Designing a minibinder against the ribonuclease VapC

The target is VapC, a bacterial ribonuclease best known as the toxin of a toxin-antitoxin pair. The sequence used here may be just one domain of it.

Target sequence: MVIVADTNIFLAVALDEPERPWIIESTTGHELAAPQVLPFEIGNAIVAMGKKGKLEPTEVLTCWDAVQEILVELRSIDLRSALNIATRFGIYAYDAYFLECALSLRAPLLTLDRRMKRIARELSIVVLEQP

The site spans helices and neighboring loops and strands. It combines nonpolar target residues, including Val13, Ala14, Ile24, Ile70 and Leu71, with charged ones such as Arg20, Glu31, Glu59 and Glu69. The binder, a 94-residue miniprotein, meets it mainly through helix 4, with some contact from helix 3.

Starting binder: SRMTLEEVLAFIKTPEGAAIFDGKSKDAAARARLQENMRRVLDQLAAEVAAAGGGDARRRAEKRYRDFKNLRNPFILLNIALPLEDLREERRRQ

The predicted pose of the binder on its target:
Amino acid sequence: MVIVADTNIFLAVALDEPERPWIIESTTGHELAAPQVLPFEIGNAIVAMGKKGKLEPTEVLTCWDAVQEILVELRSIDLRSALNIATRFGIYAYDAYFLECALSLRAPLLTLDRRMKRIARELSIVVLEQP
Amino acid sequence: SRMTLEEVLAFIKTPEGAAIFDGKSKDAAARARLQENMRRVLDQLAAEVAAAGGGDARRRAEKRYRDFKNLRNPFILLNIALPLEDLREERRRQ
């Protein structure tokens, strides 16, 4: 089946965060999808980590190259529907793009963000839970 | 060097191949070679799907592609953090 994964899922596995084993287990045997904005979000996040000193400047491109090995189906988004979600729940548009992606695909959402999990449940999107 | 699908599947069942697959090998060159071979095999399987006519031949090609994609995905995730670790280890030695 298809799973929609948000930006922090990809960063968590690339940076060996504590959630990595659960993410690997949850995604094994499934296909990953995300809105077309995902590569821009990943790039923005990696650069932000470099500015905060979490990554050395020489590590930024190494991290990017590693993340690009993950096969993800990038989907177009009904932007009007996504902006309606963003306005309704008072969230950034880019978060709403992931929720709309999950709705349009009728796919579960994999996220580490408790606010996103709560909103997904209100939208009747299945949320993958850490055991 | 270049490996077929069957050679990749056989290699990852060996102790050496399993350690590389699981992200437990310190041999960065062997990891890179397996990664490149898996990417090459996946591309070959995708091309076979595109070239298949219809019916059972296409369904079999799609199954081989999907099965290998699903094998490769956990390999990528199990190894994704190692290039950064290798770079940081190299820097510490400098």

All structures and binding effects here come from computation rather than experiment. Each step mutates the current lead, the best design so far, and is judged against it. Mutations always refer to the binder and lie in helix 4 unless placed elsewhere.

Q: What do A81S and L84K do to the starting design?

A: They are expected to hurt badly. Ala81 grazes the target's Val13, Ala14 and Asp16, while Leu84 rests against its Glu59. A lysine might seem a natural partner for that glutamate, but the variant cannot be placed reliably on the target, so no such pairing can be confirmed.

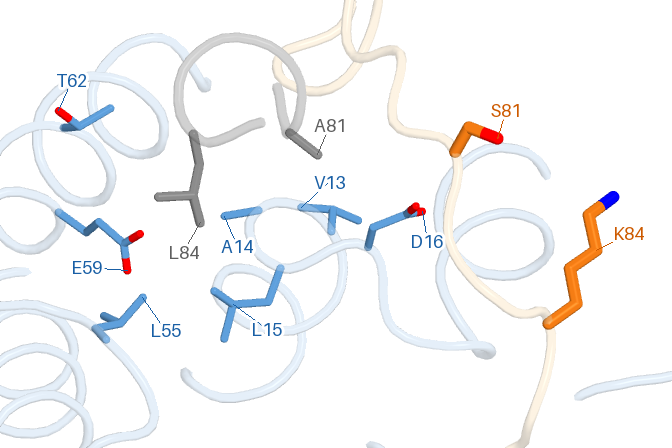
L84K and A81S overlaid on the earlier pose near the target's Ala14, Asp16 and Glu59, with old side chains gray, new ones orange and target residues blue. The close-ups each come from a single predicted structure, whose polar contacts are dashed; the text follows the consensus of the predictions, so the two can differ.

Q: How do K69I and L77E fare?

A: This pair is expected to hurt a great deal, and its placement is uncertain. Lys69 lies against the target's Leu71 and forms a salt bridge with its Glu31, which isoleucine cannot do. Leu77 touches the target's Ile24 and Ile70, a greasy spot where glutamate would probably pay dearly for shedding water.

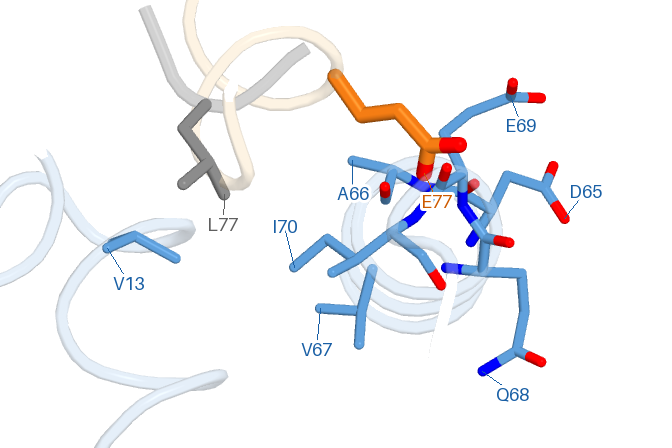
L77E overlaid on the earlier pose, with the target's Val13, Glu69 and Ile70.

Q: What happens with P74T, L77Y and L87Y?

A: Together they are expected to hurt severely. Thr74, like the proline, only skims the target's Thr28, now also brushing Gly29. Tyr77 extends the leucine's reach to the target's Val13, Thr27 and Leu32. Tyr87 keeps the leucine's contact with the target's Glu59, adds Thr62 and hydrogen-bonds to Thr58.

Elsewhere, the binder's Asn70 and Asn73 gain hydrogen bonds to the target backbone, but its Gln35 and Arg39 lose their packing and salt bridge, respectively, with the target's Glu69. Those losses, or burial of a tyrosine hydroxyl, may outweigh the gains.

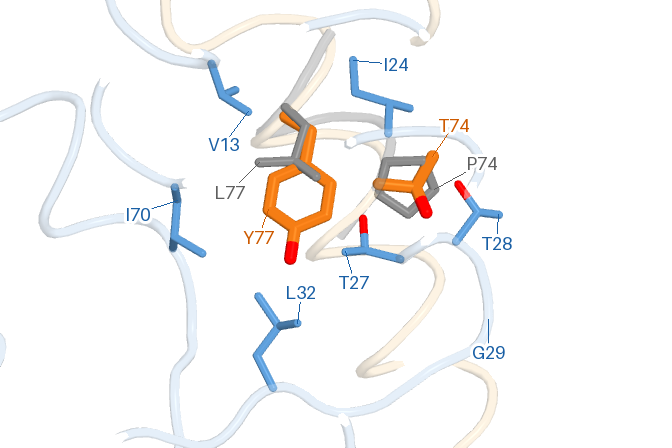
L77Y and P74T beside the target's Ile24, Thr27, Thr28, Leu32 and Ile70.

Q: What about K69P, L77D and L87D?

A: The set is expected to hurt greatly, with no dependable binding arrangement. Proline gives up Lys69's salt bridge and tends to break helices. Asp77 brings charge to a nonpolar patch, and Asp87 replaces a leucine lying against the target's negative Glu59. Any of these could be responsible.

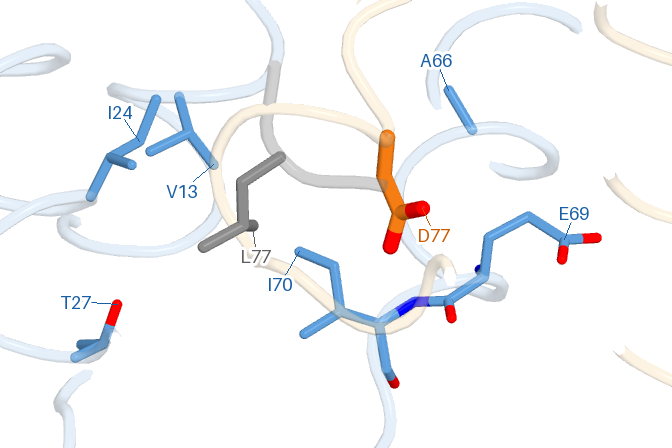
L77D overlaid on the earlier pose, with the target's Val13, Ile24 and Ile70.

Q: What is the effect of K63Q and R72L?

A: They are expected to help, and this variant becomes the current lead. Position 63 makes no lasting target contact before or after. Position 72 trades arginine's salt bridge with the target's Glu69 for leucine packing against its Leu71. The binder's Arg39 and Asn73 gain hydrogen bonds to the backbones of those two target residues, respectively, while its Lys69 lets go of the target's Glu31.

Nonpolar packing and backbone bonds plausibly offer more here than salt bridges that compete with water, though neither mutation is tested alone.

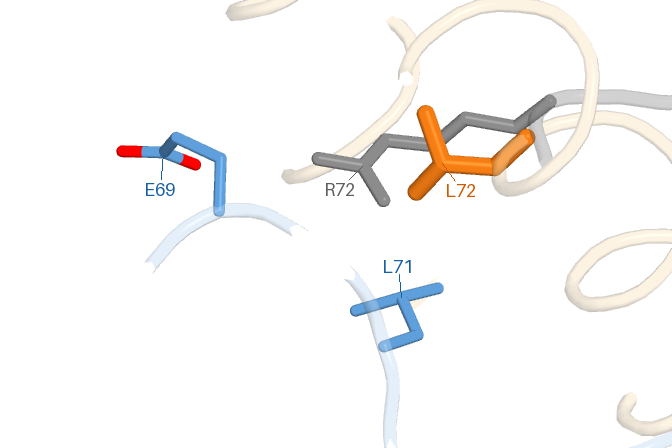
R72L beside the target's Glu69 and Leu71.

Q: How does the new lead respond to R66N, L77F and R88K?

A: These are expected to hurt heavily, and no trustworthy complex emerges. Arg66 only brushes the target's Glu31, and phenylalanine keeps position 77 nonpolar. Arg88 forms a salt bridge with the target's Glu59 and a hydrogen bond to its Lys54 backbone. Lysine keeps the charge but may struggle to do both jobs.

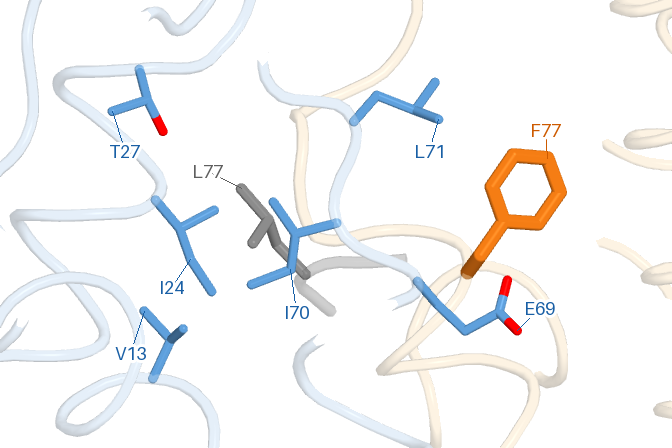
L77F overlaid on the earlier pose, with the target's Ile24, Thr27 and Ile70.

Q: What comes of K69M, I80M and L84H?

A: They are expected to hurt considerably, leaving the binder's position unresolved. Lys69 and Leu84 touch the target's Leu71 and Glu59, respectively. Ile80 nestles among the target's Val13, Ala14, Ala66, Val67 and Ile70. Methionine is also nonpolar, but its flexible, unbranched chain may fit that pocket less well.

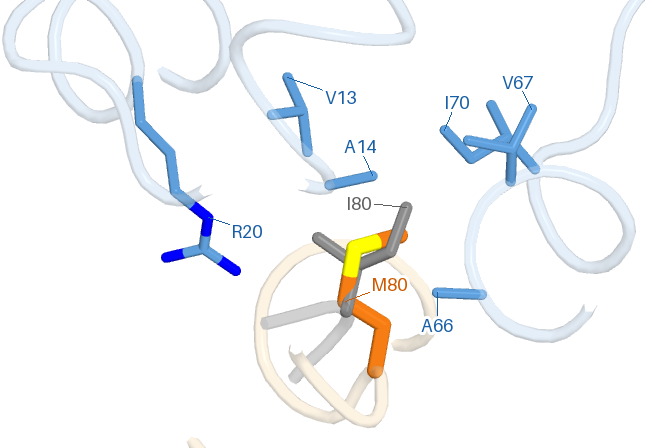
I80M among the target's Val13, Ala14, Ala66, Val67 and Ile70.

Q: Where do A81K and R91L take the design?

A: The combination is expected to hurt sharply. Unlike the small alanine, Lys81 forms a salt bridge with the target's Asp16, but it also approaches the like-charged Arg20. Leu91 loses arginine's bonds to the target's Thr58 and Glu59. The binder's Leu82 gains contacts, while its Ile80 and Leu87 slip off the target's Val67 and Glu59, respectively. The new salt bridge seems a poor trade for these losses.

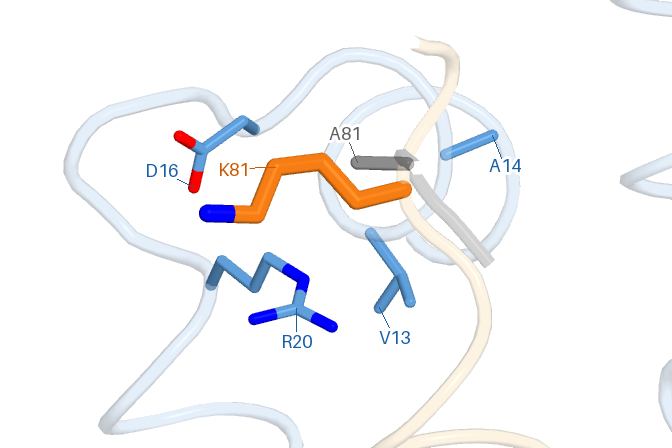
A81K near the target's Ala14, Asp16 and Arg20.

Q: How do Q35Y, in helix 3, and I76V play out?

A: The two are expected to hurt by a wide margin, and the binder sits differently. Tyr35 keeps glutamine's hydrogen bond to the target's Glu69 and adds packing there. Ile76 covers the target's Glu69, Ile70 and Leu71, whereas valine holds no steady contact. Losing a single carbon may matter, although the shift could stem from either mutation.

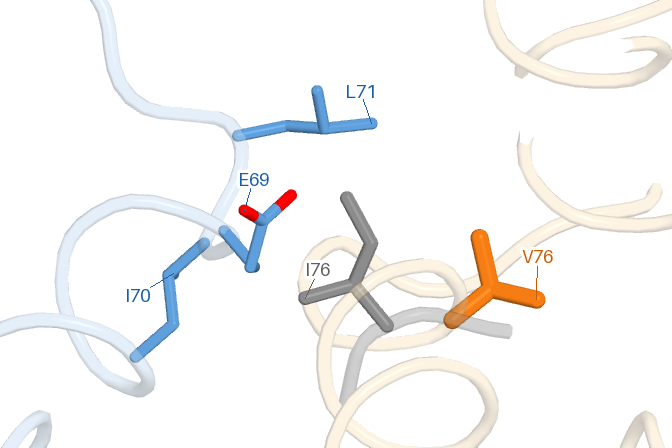
I76V beside the target's Glu69, Ile70 and Leu71.

Q: What do N70G and I76K bring?

A: They are expected to hurt substantially, and the variant finds no convincing placement. Glycine removes the Asn70 side chain, which leans on the target's Gly29, and may loosen the helix. Lys76 could in principle pair with the target's Glu69, but is probably a poor substitute for isoleucine against its Ile70 and Leu71.

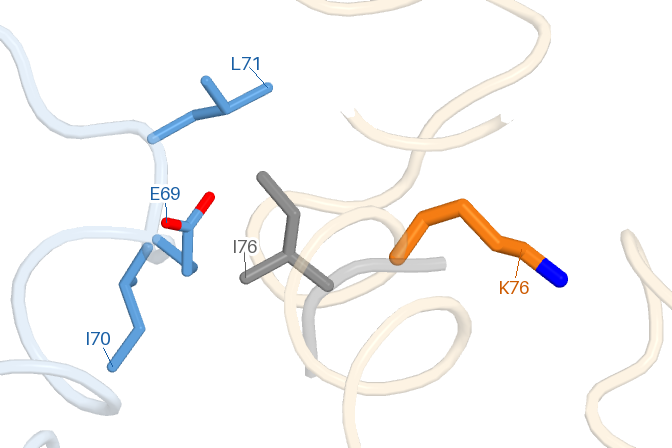
I76K with the target's Glu69, Ile70 and Leu71.

Q: What about R2E, in a loop, with N70A and I76A?

A: This trio is expected to hurt badly, with no reliable pose. Arg2 has no lasting target contact. The alanines suit a helix but trim away the side chains at 70 and 76, so lost packing is a reasonable suspect.

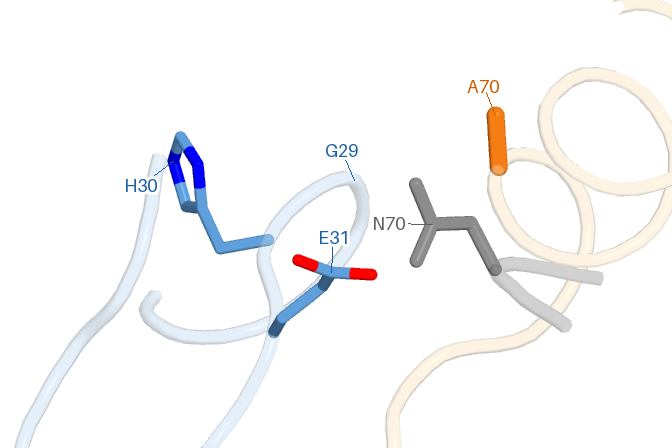
N70A near the target's Gly29, His30 and Glu31.

Q: How do L77R and P83R compare with the current lead?

A: They are expected to hurt greatly, and where the binder sits becomes unclear. Pro83 makes only glancing contact with the target's Thr62. Arginine at 77 brings charge to the target's Ile24 and Ile70, as glutamate and aspartate do earlier, suggesting that this patch dislikes either sign.

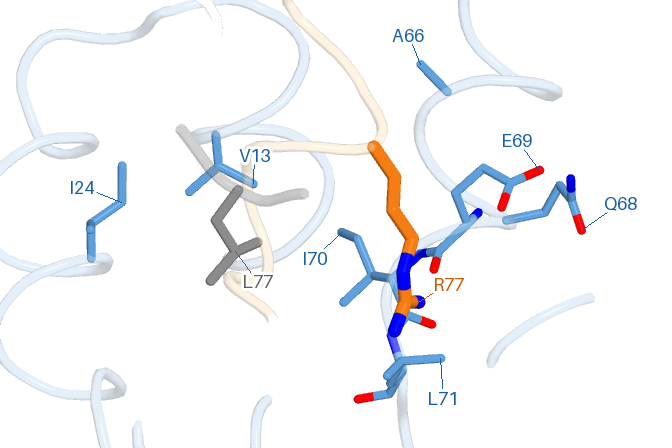
L77R overlaid on the earlier pose, with the target's Val13, Ile24 and Ile70.

Q: What follows from N73Y, I80V and R88N?

A: These are expected to hurt severely, and no credible arrangement is found. Tyrosine replaces the compact Asn73, which hydrogen-bonds to the target's Leu71 backbone. Valine may underfill the pocket around Ile80, and asparagine lacks the charge and reach that Arg88 offers the target's Glu59. The blame cannot be divided.

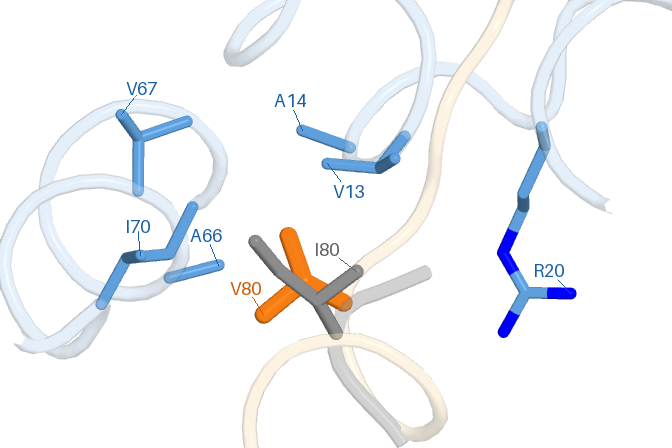
I80V overlaid on the earlier pose, with the target's Val13, Ala14, Ala66, Val67 and Ile70.

Q: What do R58G and L78K change?

A: They are expected to make little difference, and are not carried forward. Position 58 stays out of steady contact. Lys78 keeps both the leucine's backbone hydrogen bond to the target's Arg20 and its packing against Ile24, probably because the backbone is unchanged and lysine has a long nonpolar stem. The binder's Arg66 gains a salt bridge with the target's Glu31, to no evident net benefit.

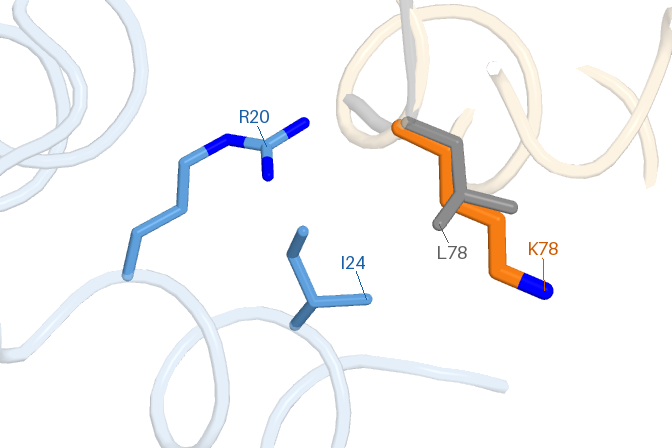
L78K beside the target's Arg20 and Ile24.

Q: How do R66Y, I80M and L87R fare?

A: The group is expected to hurt a great deal, and its pose is in doubt. Arg66 hardly reaches the target's Glu31. Leu87 lies against the target's Thr58 and Glu59, where arginine would crowd more positive charge near the binder's Arg88 and Arg91. Methionine again replaces the snug Ile80, a recurring but unproven suspect.

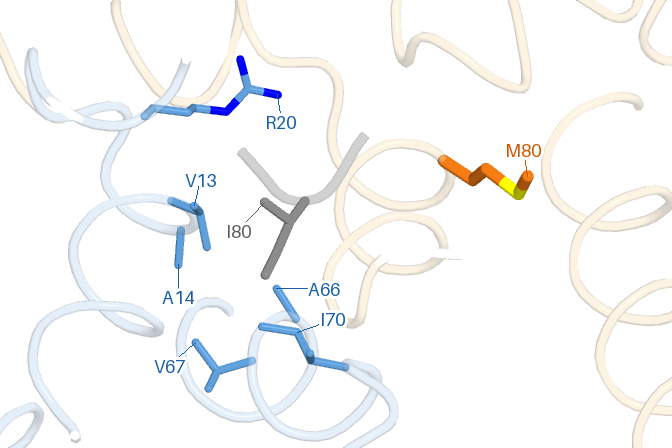
I80M overlaid on the earlier pose, with the target's Val13, Ala14, Val67 and Ile70.

Q: What is the result of N73Y, L77F and L84K?

A: They are expected to hurt heavily, without a dependable model of the complex. The variant gives up the asparagine that bonds to the target's Leu71 backbone, enlarges residue 77, and swaps the leucine beside the target's Glu59 for lysine. Each mutation has appeared in another poorly scoring combination, so none can be singled out.

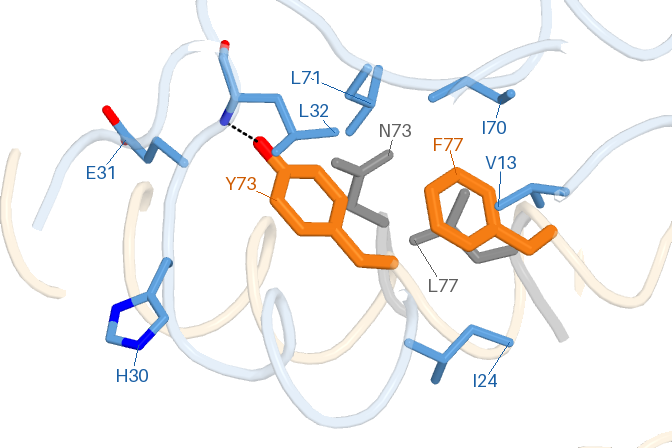
N73Y and L77F with the target's Ile24, Leu32, Ile70 and Leu71.

Q: What happens with K69Y, P74L and L77F?

A: Together they are expected to help, giving a new current lead. Tyr69 keeps lysine's contact with the target's Leu71 and adds Glu31, to which the binder's Asn70 now hydrogen-bonds. Leu74 only skims the target's Ile24 and Thr28, whereas proline rests on Thr28, but leucine may suit the helix better.

Phe77 retains the backbone bond to the target's Arg20 and the packing against Ile24 and Ile70, while reaching Thr27 and Leu32. The ring plausibly fills this patch more fully. Yet L77F also appears in two variants expected to hurt, so its companions matter and the credit is shared.

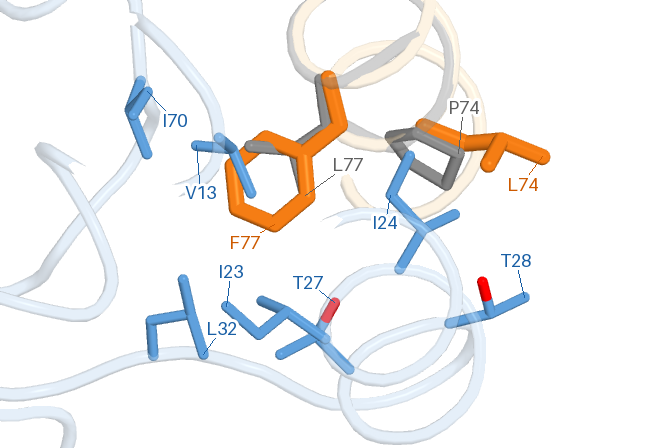
L77F and P74L beside the target's Ile24, Thr27, Thr28, Leu32 and Ile70.

Q: How does this lead take Q35E, in helix 3, with A81G and P83R?

A: The changes are expected to hurt sharply. Glu35 turns a hydrogen bond with the target's Glu69 into a meeting of like charges. Gly81 keeps only a faint touch on the target's Ala14. Arg83, replacing the proline near the target's Thr62, forms a salt bridge with Glu69, but the binder's Asn70 loses its bond to the target's Glu31. Repulsion and a more flexible helix may outweigh the new pairing.

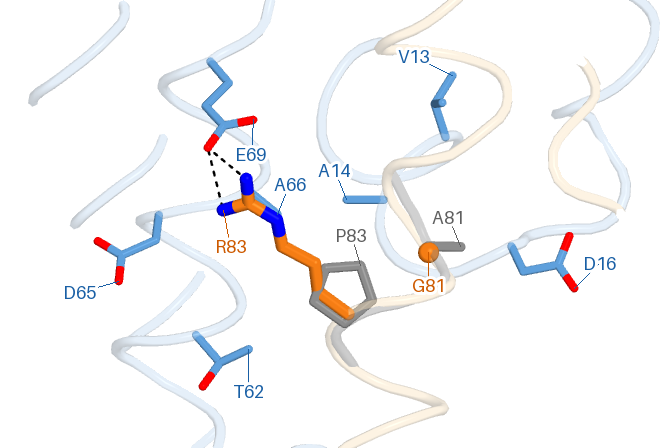
P83R and A81G near the target's Ala14, Thr62 and Glu69.

Q: What do R39P, in helix 3, and R88Q do?

A: They are expected to hurt greatly, leaving no reliable placement. Arg39 grips the target's Glu69 by both side chain and backbone, while Arg88 holds the target's Glu59 and Lys54 backbone. Neither replacement can form a salt bridge, and proline may also distort helix 3.

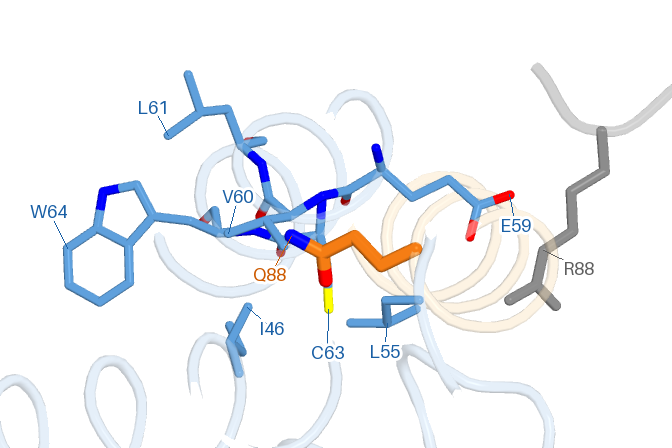
R88Q overlaid on the earlier pose, with the target's Leu55 and Glu59.

The best design overall comes from step 17 and carries K63Q, K69Y, R72L, P74L and L77F. It is predicted to bind far better than the start, with a confidently modelled interface.

Final binder: SRMTLEEVLAFIKTPEGAAIFDGKSKDAAARARLQENMRRVLDQLAAEVAAAGGGDARRRAEQRYRDFYNLLNLFIFLNIALPLEDLREERRRQ

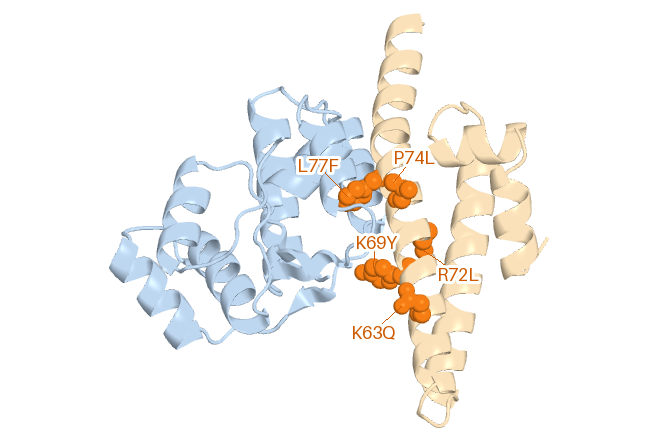
The whole final complex, with the target pale blue, the binder pale orange and side chains that differ from the start as orange spheres.

What does this target want? Since mutations always come in groups, the advice is inferred. The predictions favor a nonpolar center on the binder: Ile76 against the target's Ile70, phenylalanine or leucine at 77 against its Ile24 and Ile70, and Ile80 in the pocket lined by its Val13, Ala14, Ala66 and Val67. The backbone at binder positions 77 and 78 bonds to the target's Arg20, and 78 appears to tolerate lysine.

Around this center, they favor the binder's Tyr69 and Leu72 against the target's Leu71, with Asn70 and Asn73 bonding to the target backbone. The target's Glu69 is best met by the binder's Gln35 and Arg39, and its Glu59 by Arg88 and Arg91, with Leu84 and Leu87 alongside.

The predictions argue against charge at binder position 77, smaller or more flexible residues at 76 and 80, acids facing the target's glutamates, and replacing the arginines at 39, 88 and 91. An added salt bridge is no guarantee of a better design.